Designing a minibinder against a DUF6931 family protein

How can a small protein cover a greasy surface while accommodating the charges around it? This site, on a DUF6931 family protein from an unclassified Endozoicomonas, combines tryptophans and aliphatic side chains on helices with acidic and polar neighbours. Burying hydrocarbon is generally favourable, but taking water away from a charged group is costly unless it finds a partner.

Target sequence: MLVTKQTLKKIPQSLATDILQRYEQDRSFRALVYPAMTPVELINLLAQEKMQQELVVFLSHCLLAMESIWWGYLCIDSTGLSLPETEQKTLDVVRRWLHQPVEEYRRMAEIAAQQAGLDNACGWLAQGVFWSGGSITPVNGPQSPAPAWLYAHAVAGAICLAAVLPDGREGDKRYRQFIDMGIDLADGGRGS

Starting binder, 85 residues: DKKEKVKILIKFLKPVIRSYFHDFPDEFKDFFEEIADALKDDGNDELVKDVLKVLDDDDDDDDDVEEKKEKLLSLIEKFREKLRQ

A model of the two together, with the target as the first chain:
């Protein structure tokens, strides 16, 4: 679905390049971008071209950590699939952090990501929680934050993995649903 | 679909490695071992062992952080090429 508004509430940047400077794109993607392009214009172009993974990455970088991780949570939850116990527990830790984003729960997400692994959506999302703030060194070590915006890559990875559950056959439909949820969040909605 | 899942994982791992390398976290080692398990039937086990050796500091007297990163990126591109077949 194309965005008809000129701006989205949670994307105050006037230029798509203000977002694109946060991460690296390949040459073919960058060829689509012109200097005056707005975020909404890029969103609509990527949707029209069915560049769904690239659009997920762009949207995850448009949102601040809380909204971006909430988007990932909603996407995984919306699949309605039964998850292995470790993945479900990991998703529960993410949900707890979303309700109360304290350092204790961020560190619980680090542990949960280690237990679930990084070959699944829930593990990547918990990794995003850990990278969203605080220090990534051991608790007693010197303070060192994650690289900026790394949480957004983790969220995009989680969403793309969720889109191919369980077997990839419904991927196009799931990407469209997930992108609509992300756009709604970007306009100040609840993602539904 | 194991092959599509691996493509997604490789796509998102590359920016992480480029952005994040001070100490390589143990979860990335576990991740590569899971890839090795998933690809053993296709004869890719030695490629993953090479990746794990790049991550291991005890083999790395003269290597620096940038050299380790370049080796990992090269191995990721080999995985991508294999998956296109």
């Amino acid at each position: 679905m194309l965005v008809t508004k000129q701006t989205l509430k949670k994307i105050p940047q006037s230029l798509a390049t203000d977002i694109l400077q946060r991460y690296e794109q390949d040459r073919s993607f960058r060829a689509l971008v012109y200097p005056a392009m707005t975020p909404v214009e890029l969103i609509n172009l990527l949707a029209q071209e069915k560049m769904q993974q690239e659009l997920v990455v762009f949207l995850s970088h448009c949102l601040l950590a809380m909204e971006s991780i909430w988007w990932g949570y909603l996407c995984i939850d919306s699949t309605g699939l039964s998850l292995p116990e470790t993945e479900q527990k990991t998703l529960d830790v993410v949900r707890r952090w979303l309700h109360q984003p304290v350092e204790e729960y961020r560190r619980m997400a680090e542990i949960a990501a280690q237990q679930a692994g990084l070959d699944n959506a829930c593990g990547w999302l918990a990794q995003g929680v850990f990278w969203s703030g605080g220090s990534i060194t051991p608790v007693n070590g010197p303070q060192s934050p994650a690289p900026a915006w790394l949480y957004a890559h983790a969220v995009a990875g989680a969403i793309c993995l969720a889109a191919v559950l369980p077997d990839g056959r419904e991927g196009d439909k799931r990407y469209r649903q997930f992108i609509d949820m992300g756009i709604d969040l970007a306009d100040g909605g609840r993602g539904s | 679909d194991k092959k599509e899942k691996v493509k997604i994982l490789i796509k998102f791992l590359k920016p992480v490695i480029r952005s994040y390398f001070h100490d390589f976290p143990d979860e990335f080692k576990d991740f590569f071992e899971e890839i090795a398990d998933a690809l053993k039937d296709d004869g890719n086990d030695e490629l993953v062992k090479d990746v794990l050796k790049v991550l291991d500091d005890d083999d790395d007297d003269d290597d620096d952080v940038e050299e380790k990163k370049e080796k990992l990126l090269s191995l990721i591109e080999k995985f991508r090429e294999k998956l296109r077949q």

Initially, the binder's first helix does most of the touching. Its Ile8, Leu9, Phe12 and Val16 lie along a target surface that includes Trp124, Trp131, Cys160 and Leu161. Each candidate below is made from, and compared with, the best design so far, called the reference. All structures and binding effects here are computed rather than measured, so they may be mistaken.

1. Does D1E/K11A/F12W gain or lose affinity relative to the reference? Prediction: It loses a great deal. In the reference, binder Phe12 nestles among target Val57, Trp124, Ala156, Gly157 and Cys160. Binder Lys11 hydrogen-bonds to target Gln53 and forms a salt bridge with Glu54, while binder Asp1 only grazes the target. The candidate cannot be placed reliably. Crowding by the larger tryptophan, loss of the charge pair, or both could be responsible.

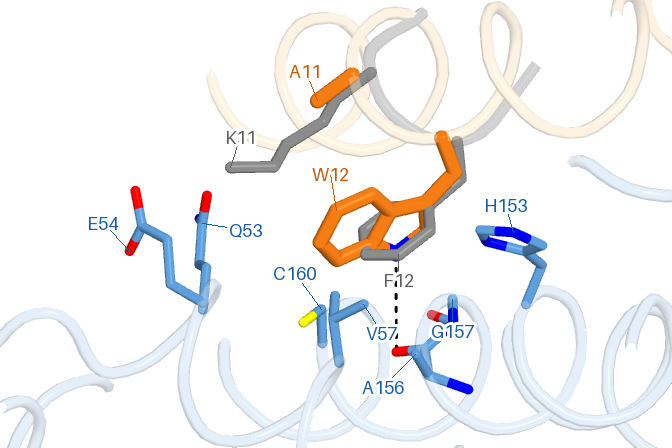
F12W and K11A near target Gln53, Glu54, Val57 and Cys160, with old side chains gray, new ones orange and target residues blue. Only one of the repeated predictions is pictured each time, with dashes for its possible hydrogen bonds; the text counts only contacts that most of the models share.

2. What does K5Y/F12S/S19V do to complex formation? Prediction: It is disfavoured. Binder Lys5 normally hydrogen-bonds to the backbone of target Asp119, and binder Ser19 rests against target Pro147. No dependable arrangement emerges after mutation. Small, polar serine probably cannot cover the hydrophobic patch beneath binder Phe12, although the other mutations may contribute.

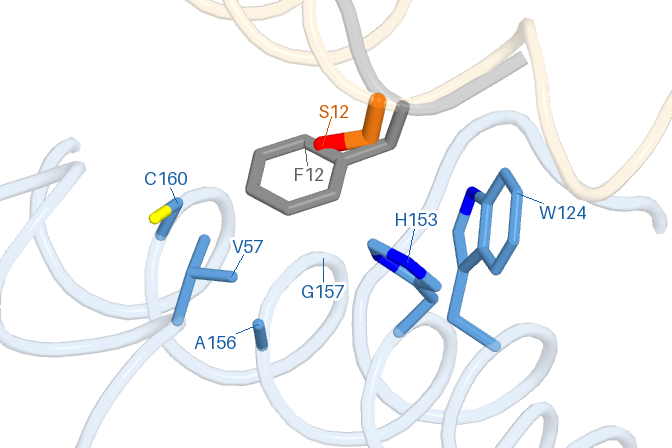
F12S among target Val57, Trp124, Ala156, Gly157 and Cys160.

3. Does L9A/L13W/R18A damage binding? Prediction: It does; binding suffers badly. Alanines replace binder Leu9, which contacts target Asp119, Trp124 and Leu161, and binder Arg18, which pairs with target Glu24. Binder Leu13, just brushing target Trp124, becomes much bulkier. The new contacts are uncertain, so lost packing, lost charge attraction and crowding all remain possible causes.

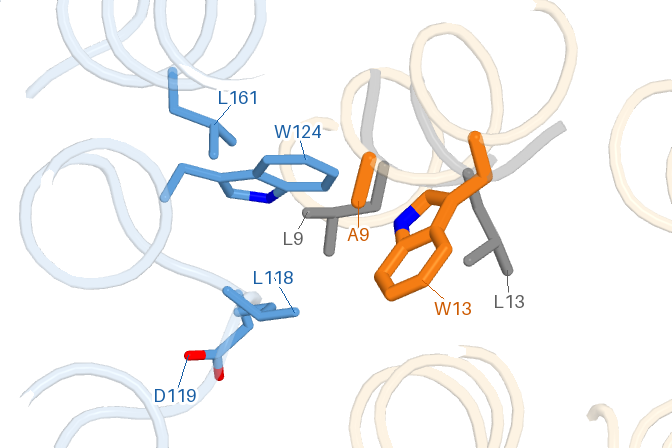
L9A and L13W beside target Leu118, Asp119, Trp124 and Leu161.

4. Should E4T/Y20F/E27D go forward for affinity maturation? Prediction: No; it seems to undermine binding. Binder Tyr20 lies against target Ile136, Pro147 and Leu150, whereas binder Glu4 and Glu27 hardly reach the target. Phenylalanine keeps the ring but drops the hydroxyl, and aspartate keeps the charge on a shorter arm. Without a trustworthy model of the complex, the contacts do not explain the decline.

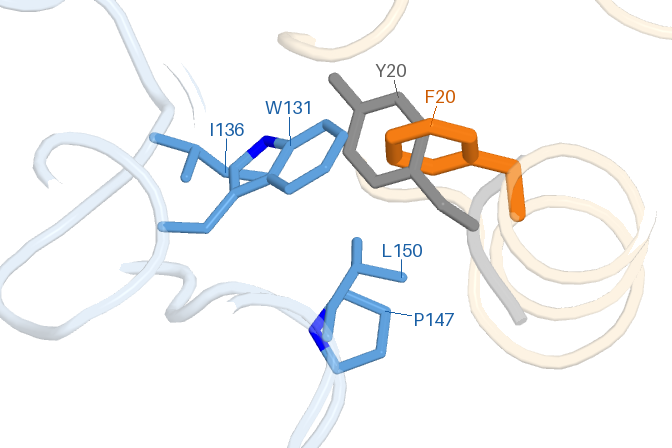
Y20F with target Trp131, Ile136, Pro147 and Leu150.

5. Is affinity gained or lost with R18N/E27M/E34F? Prediction: Neither, so the reference stays. Binder Asn18 holds target Glu24 by a hydrogen bond in place of the salt bridge. Binder Met27 reaches target Leu118 and Trp131, and binder Phe34 replaces a like-charge encounter with target Asp119 by packing against it. However, the binder shifts, and its Val16 leaves target Trp124 and Trp131. Gains and losses may cancel.

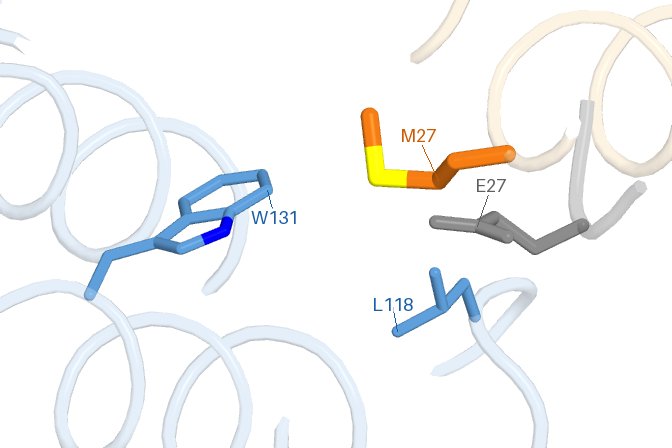
E27M near target Leu118 and Trp131, with the old binder laid onto the new pose.

6. How does E4S/L9Q/E34D affect complex formation? Prediction: It becomes less favourable. Binder Glu4 is peripheral, and aspartate retains the negative charge at binder position 34. Glutamine puts a polar amide where binder Leu9 meets target Trp124 and Leu161. Burying that amide could be costly, but the candidate's placement is too uncertain to confirm this.

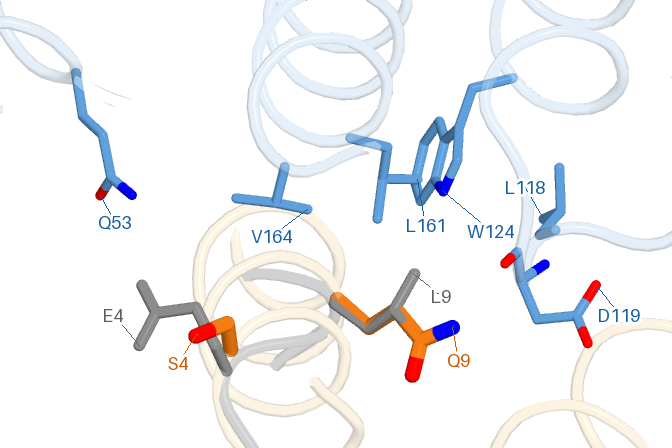
L9Q and E4S with target Gln53, Asp119, Trp124, Leu161 and Val164.

7. Does V16I/F24E/D57E harm binding? Prediction: It doesn't; binding improves, and this becomes the reference. Binder Ile16 keeps valine's contacts with target Trp124 and Trp131 while offering more hydrocarbon. Binder Glu24 meets target Ile136 and Ser144, where phenylalanine has no lasting contact; binder position 57 stays outside the interface. The binder also shifts: its Phe31 reaches target Trp124, its Glu27 reaches target Ile136, and its Leu9 leaves target Asp119. Recruiting the second helix may explain the gain, though no mutation can be credited alone.

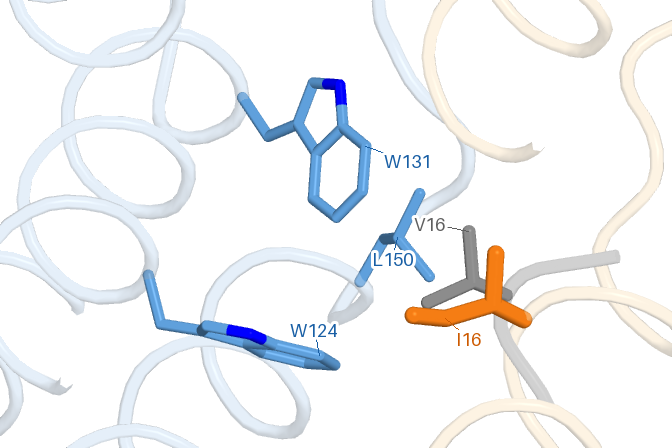
V16I beside target Trp124, Trp131 and Leu150.

8. Is E4Y/F21Y/E24L worth carrying forward? Prediction: No; it seems to weaken binding severely. Leucine at binder position 24 gives up glutamate's contacts with target Ile136 and Ser144, and neither new tyrosine engages the target steadily. Elsewhere, binder Phe12, Glu34 and Ala38 lose target Trp124, Leu118 and Asp119, respectively, suggesting that the disturbance spreads across the interface.

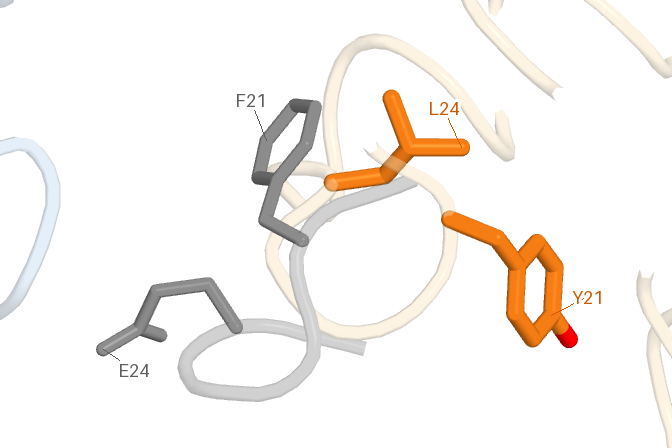
E24L and F21Y, with the old binder laid onto the new pose and no target residue close enough to draw.

9. Does E27Q raise or lower affinity? Prediction: It raises affinity, giving a new reference. Binder Glu27 rests on target Ile136 but, in the current arrangement, also sits near negatively charged target Glu110. Glutamine is similar in size and neutral, and only skims target Ile136, Thr137 and Pro138. Binder Glu24 also loses its packing against target Ser144. Since packing does not grow, relief of charge repulsion is the likely benefit.

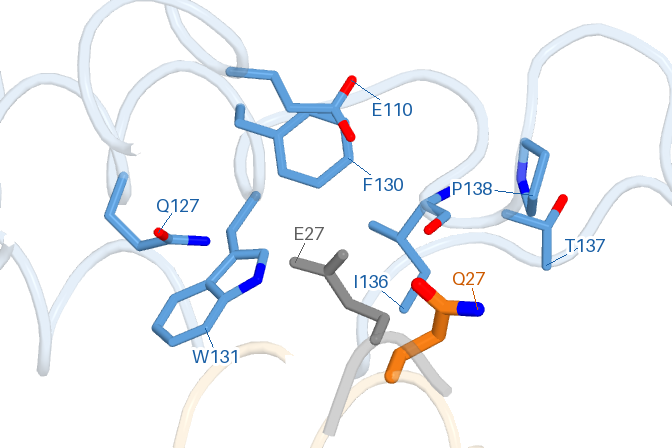
E27Q with target Glu110, Ile136, Thr137 and Pro138.

10. What is the effect of F28H on complex formation? Prediction: It is strongly disfavoured. Neither side chain at binder position 28 makes lasting contact with the target, so the interface offers no explanation. Phenylalanine may support the second helix within the binder's own fold, a job that the smaller, more polar histidine could do poorly.

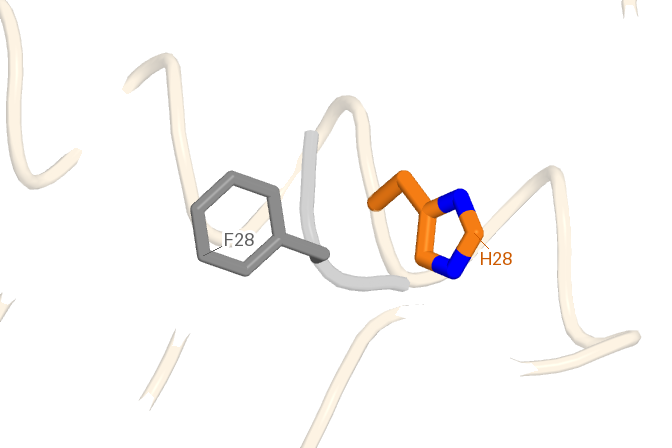
F28H, with no target residue close enough to draw.

11. Does I8Y/L9F/I35L impair binding? Prediction: It does, severely. Binder Ile8 fits against target Cys160, Leu161 and Val164, binder Leu9 against target Trp124, and binder Ile35 against target Leu118 and Trp124. The candidate has no reliable bound arrangement. Aromatic rings at binder positions 8 and 9 may be too bulky for these spaces, although this candidate cannot separate their effects from that of I35L.

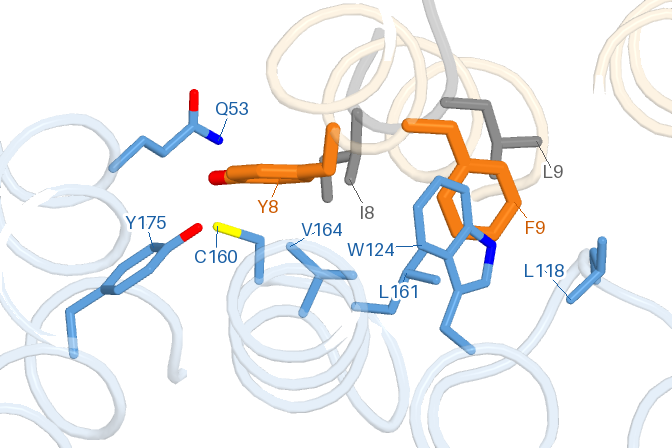
I8Y and L9F laid onto the earlier design's pose, near target Trp124, Cys160, Leu161 and Val164.

12. Should Y20L/E34R/A38V be kept for affinity maturation? Prediction: Yes; it seems to boost binding and becomes the reference. Binder Arg34 keeps glutamate's contact with target Leu118, adds target Gln114 and hydrogen-bonds to target Gln127. Its long, positive side chain plausibly suits this polar, acidic region. Binder Val38, like alanine, touches target Asp119. Binder Leu20 retains target Pro147 and Leu150 but relinquishes Trp131 and Ile136, and binder Ile35 leaves target Trp124. The credit belongs to the combination.

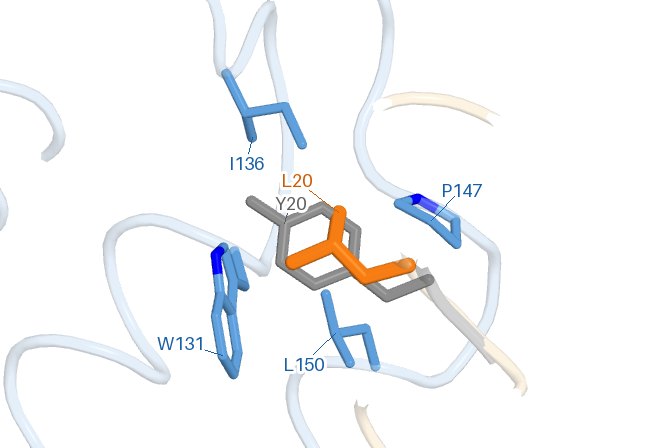
Y20L with target Trp131, Ile136, Pro147 and Leu150.

13. Does K11Y/P15L/R18K gain or lose affinity? Prediction: It loses heavily. Binder Tyr11 forfeits lysine's salt bridge to target Glu54, and binder Glu24 leaves target Ile136. Yet binder Leu15 adds target Val57 to proline's contact with His153, and binder Lys18 pairs with target Asp26 as well as Glu24. These mixed changes do not readily explain so large a drop. The lost charge pair may matter, or removing proline may reshape the first helix.

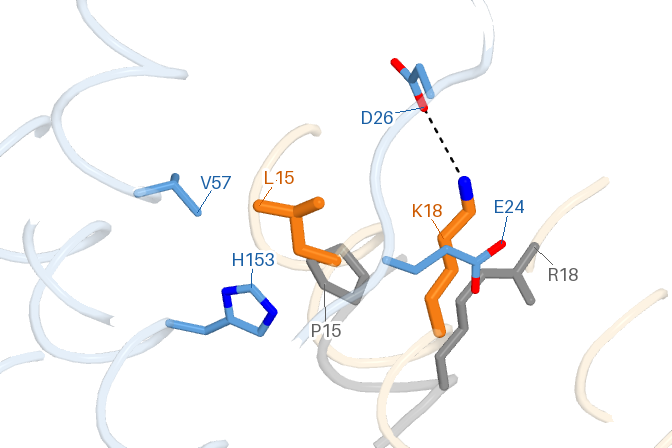
R18K and P15L near target Glu24, Asp26, Val57 and His153.

14. How does complex formation respond to P15N/L20Y/F31W? Prediction: It becomes far less favourable. Each position keeps its partners: binder Asn15 meets target His153, binder Tyr20 meets target Pro147 and Leu150, and binder Trp31 meets target Leu118, Trp124, Gln127 and Trp131. The contacts thus leave the loss unexplained, though a strained fit for tryptophan or altered helix geometry is conceivable.

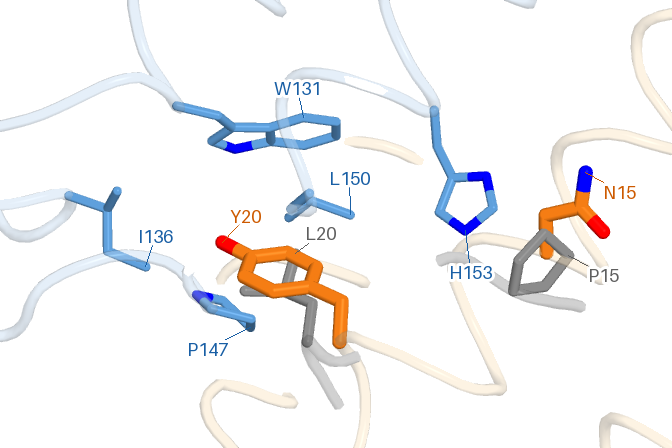
L20Y and P15N with target Trp131, Ile136, Pro147, Leu150 and His153.

15. Is K5A/D30E/I76L damaging to binding? Prediction: It isn't; binding holds about steady, and the reference stays. Binder Ala5 loses lysine's hydrogen bond to the target Asp119 backbone and touches target Leu165 instead. Binder Asp1 gains backbone hydrogen bonds with target Val164 and Pro166, and binder Leu9 reaches target Leu161, perhaps compensating. Binder positions 30 and 76 remain outside the interface.

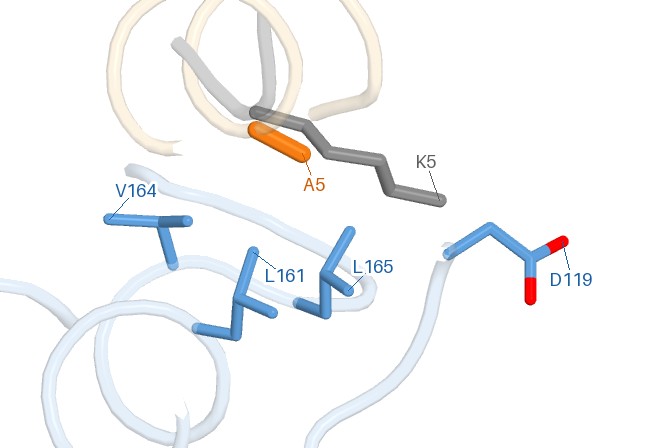
K5A near target Asp119, Leu161, Val164 and Leu165.

16. Does E24Y/Q27I/R84F merit a place in affinity maturation? Prediction: It is optional; binding seems unaffected, and the mutations are not adopted. In the reference, binder Glu24 hydrogen-bonds to target Ser144, and binder Gln27 to the target Ile136 backbone. Binder Tyr24 instead bonds to the target Pro145 backbone and adds contact with Pro147, while binder Ile27 lies against target Ile136 and Thr137. Extra packing may offset lost hydrogen bonding. Binder position 84 engages the target in neither design.

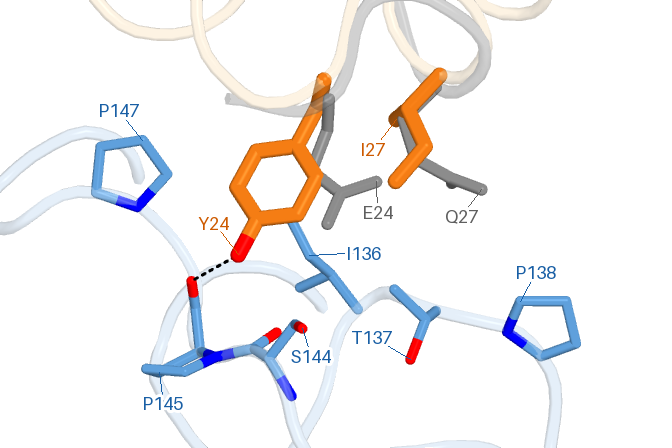
E24Y and Q27I with target Ile136, Thr137, Ser144, Pro145 and Pro147.

17. Does affinity rise or fall with I35L? Prediction: Neither, and the reference is retained. Both isomers at binder position 35 rest against target Leu118, and binder Leu9 gains contact with target Leu161. This spot appears to tolerate either branching pattern.

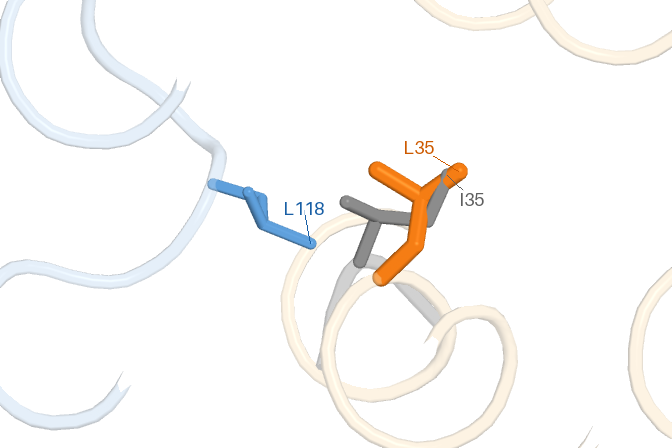
I35L beside target Leu118.

The best design overall is candidate 12, which carries V16I/Y20L/F24E/E27Q/E34R/A38V/D57E. It is predicted to bind far better than the starting binder, and its interface is modelled with confidence.

Final sequence: DKKEKVKILIKFLKPIIRSLFHDEPDQFKDFFERIADVLKDDGNDELVKDVLKVLDEDDDDDDDVEEKKEKLLSLIEKFREKLRQ

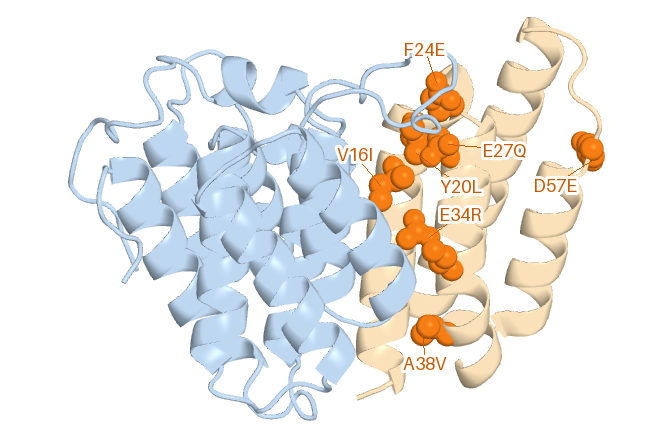
The whole final complex, with the target pale blue, the binder pale orange and side chains that differ from the start as orange spheres.

What does this target want from a binder? The predictions favour a hydrophobic face of moderately sized side chains. Binder Ile8, Leu9, Phe12, Ile16 and Leu20 on the first helix, with Phe31 and isoleucine or leucine at position 35 on the second, cover the surface around target Leu118, Trp124, Trp131, Leu150 and Cys160.

Around that face, the favoured design pairs binder Lys11 and Arg18 with target Glu54 and Glu24, and binder Arg34 with target Gln127. Binder position 24 accepts glutamate or tyrosine, each able to hydrogen-bond to the nearby target loop. Single mutations give the clearest advice: prefer neutral glutamine to glutamate at binder position 27, near target Glu110, and keep binder Phe28 even though it lies outside the interface.

More tentatively, because these mutations come in combinations, the predictions discourage polar replacements at binder positions 9 and 12, bulkier aromatics at 8, 9, 12 and 31, and removal of binder Lys11 or Pro15.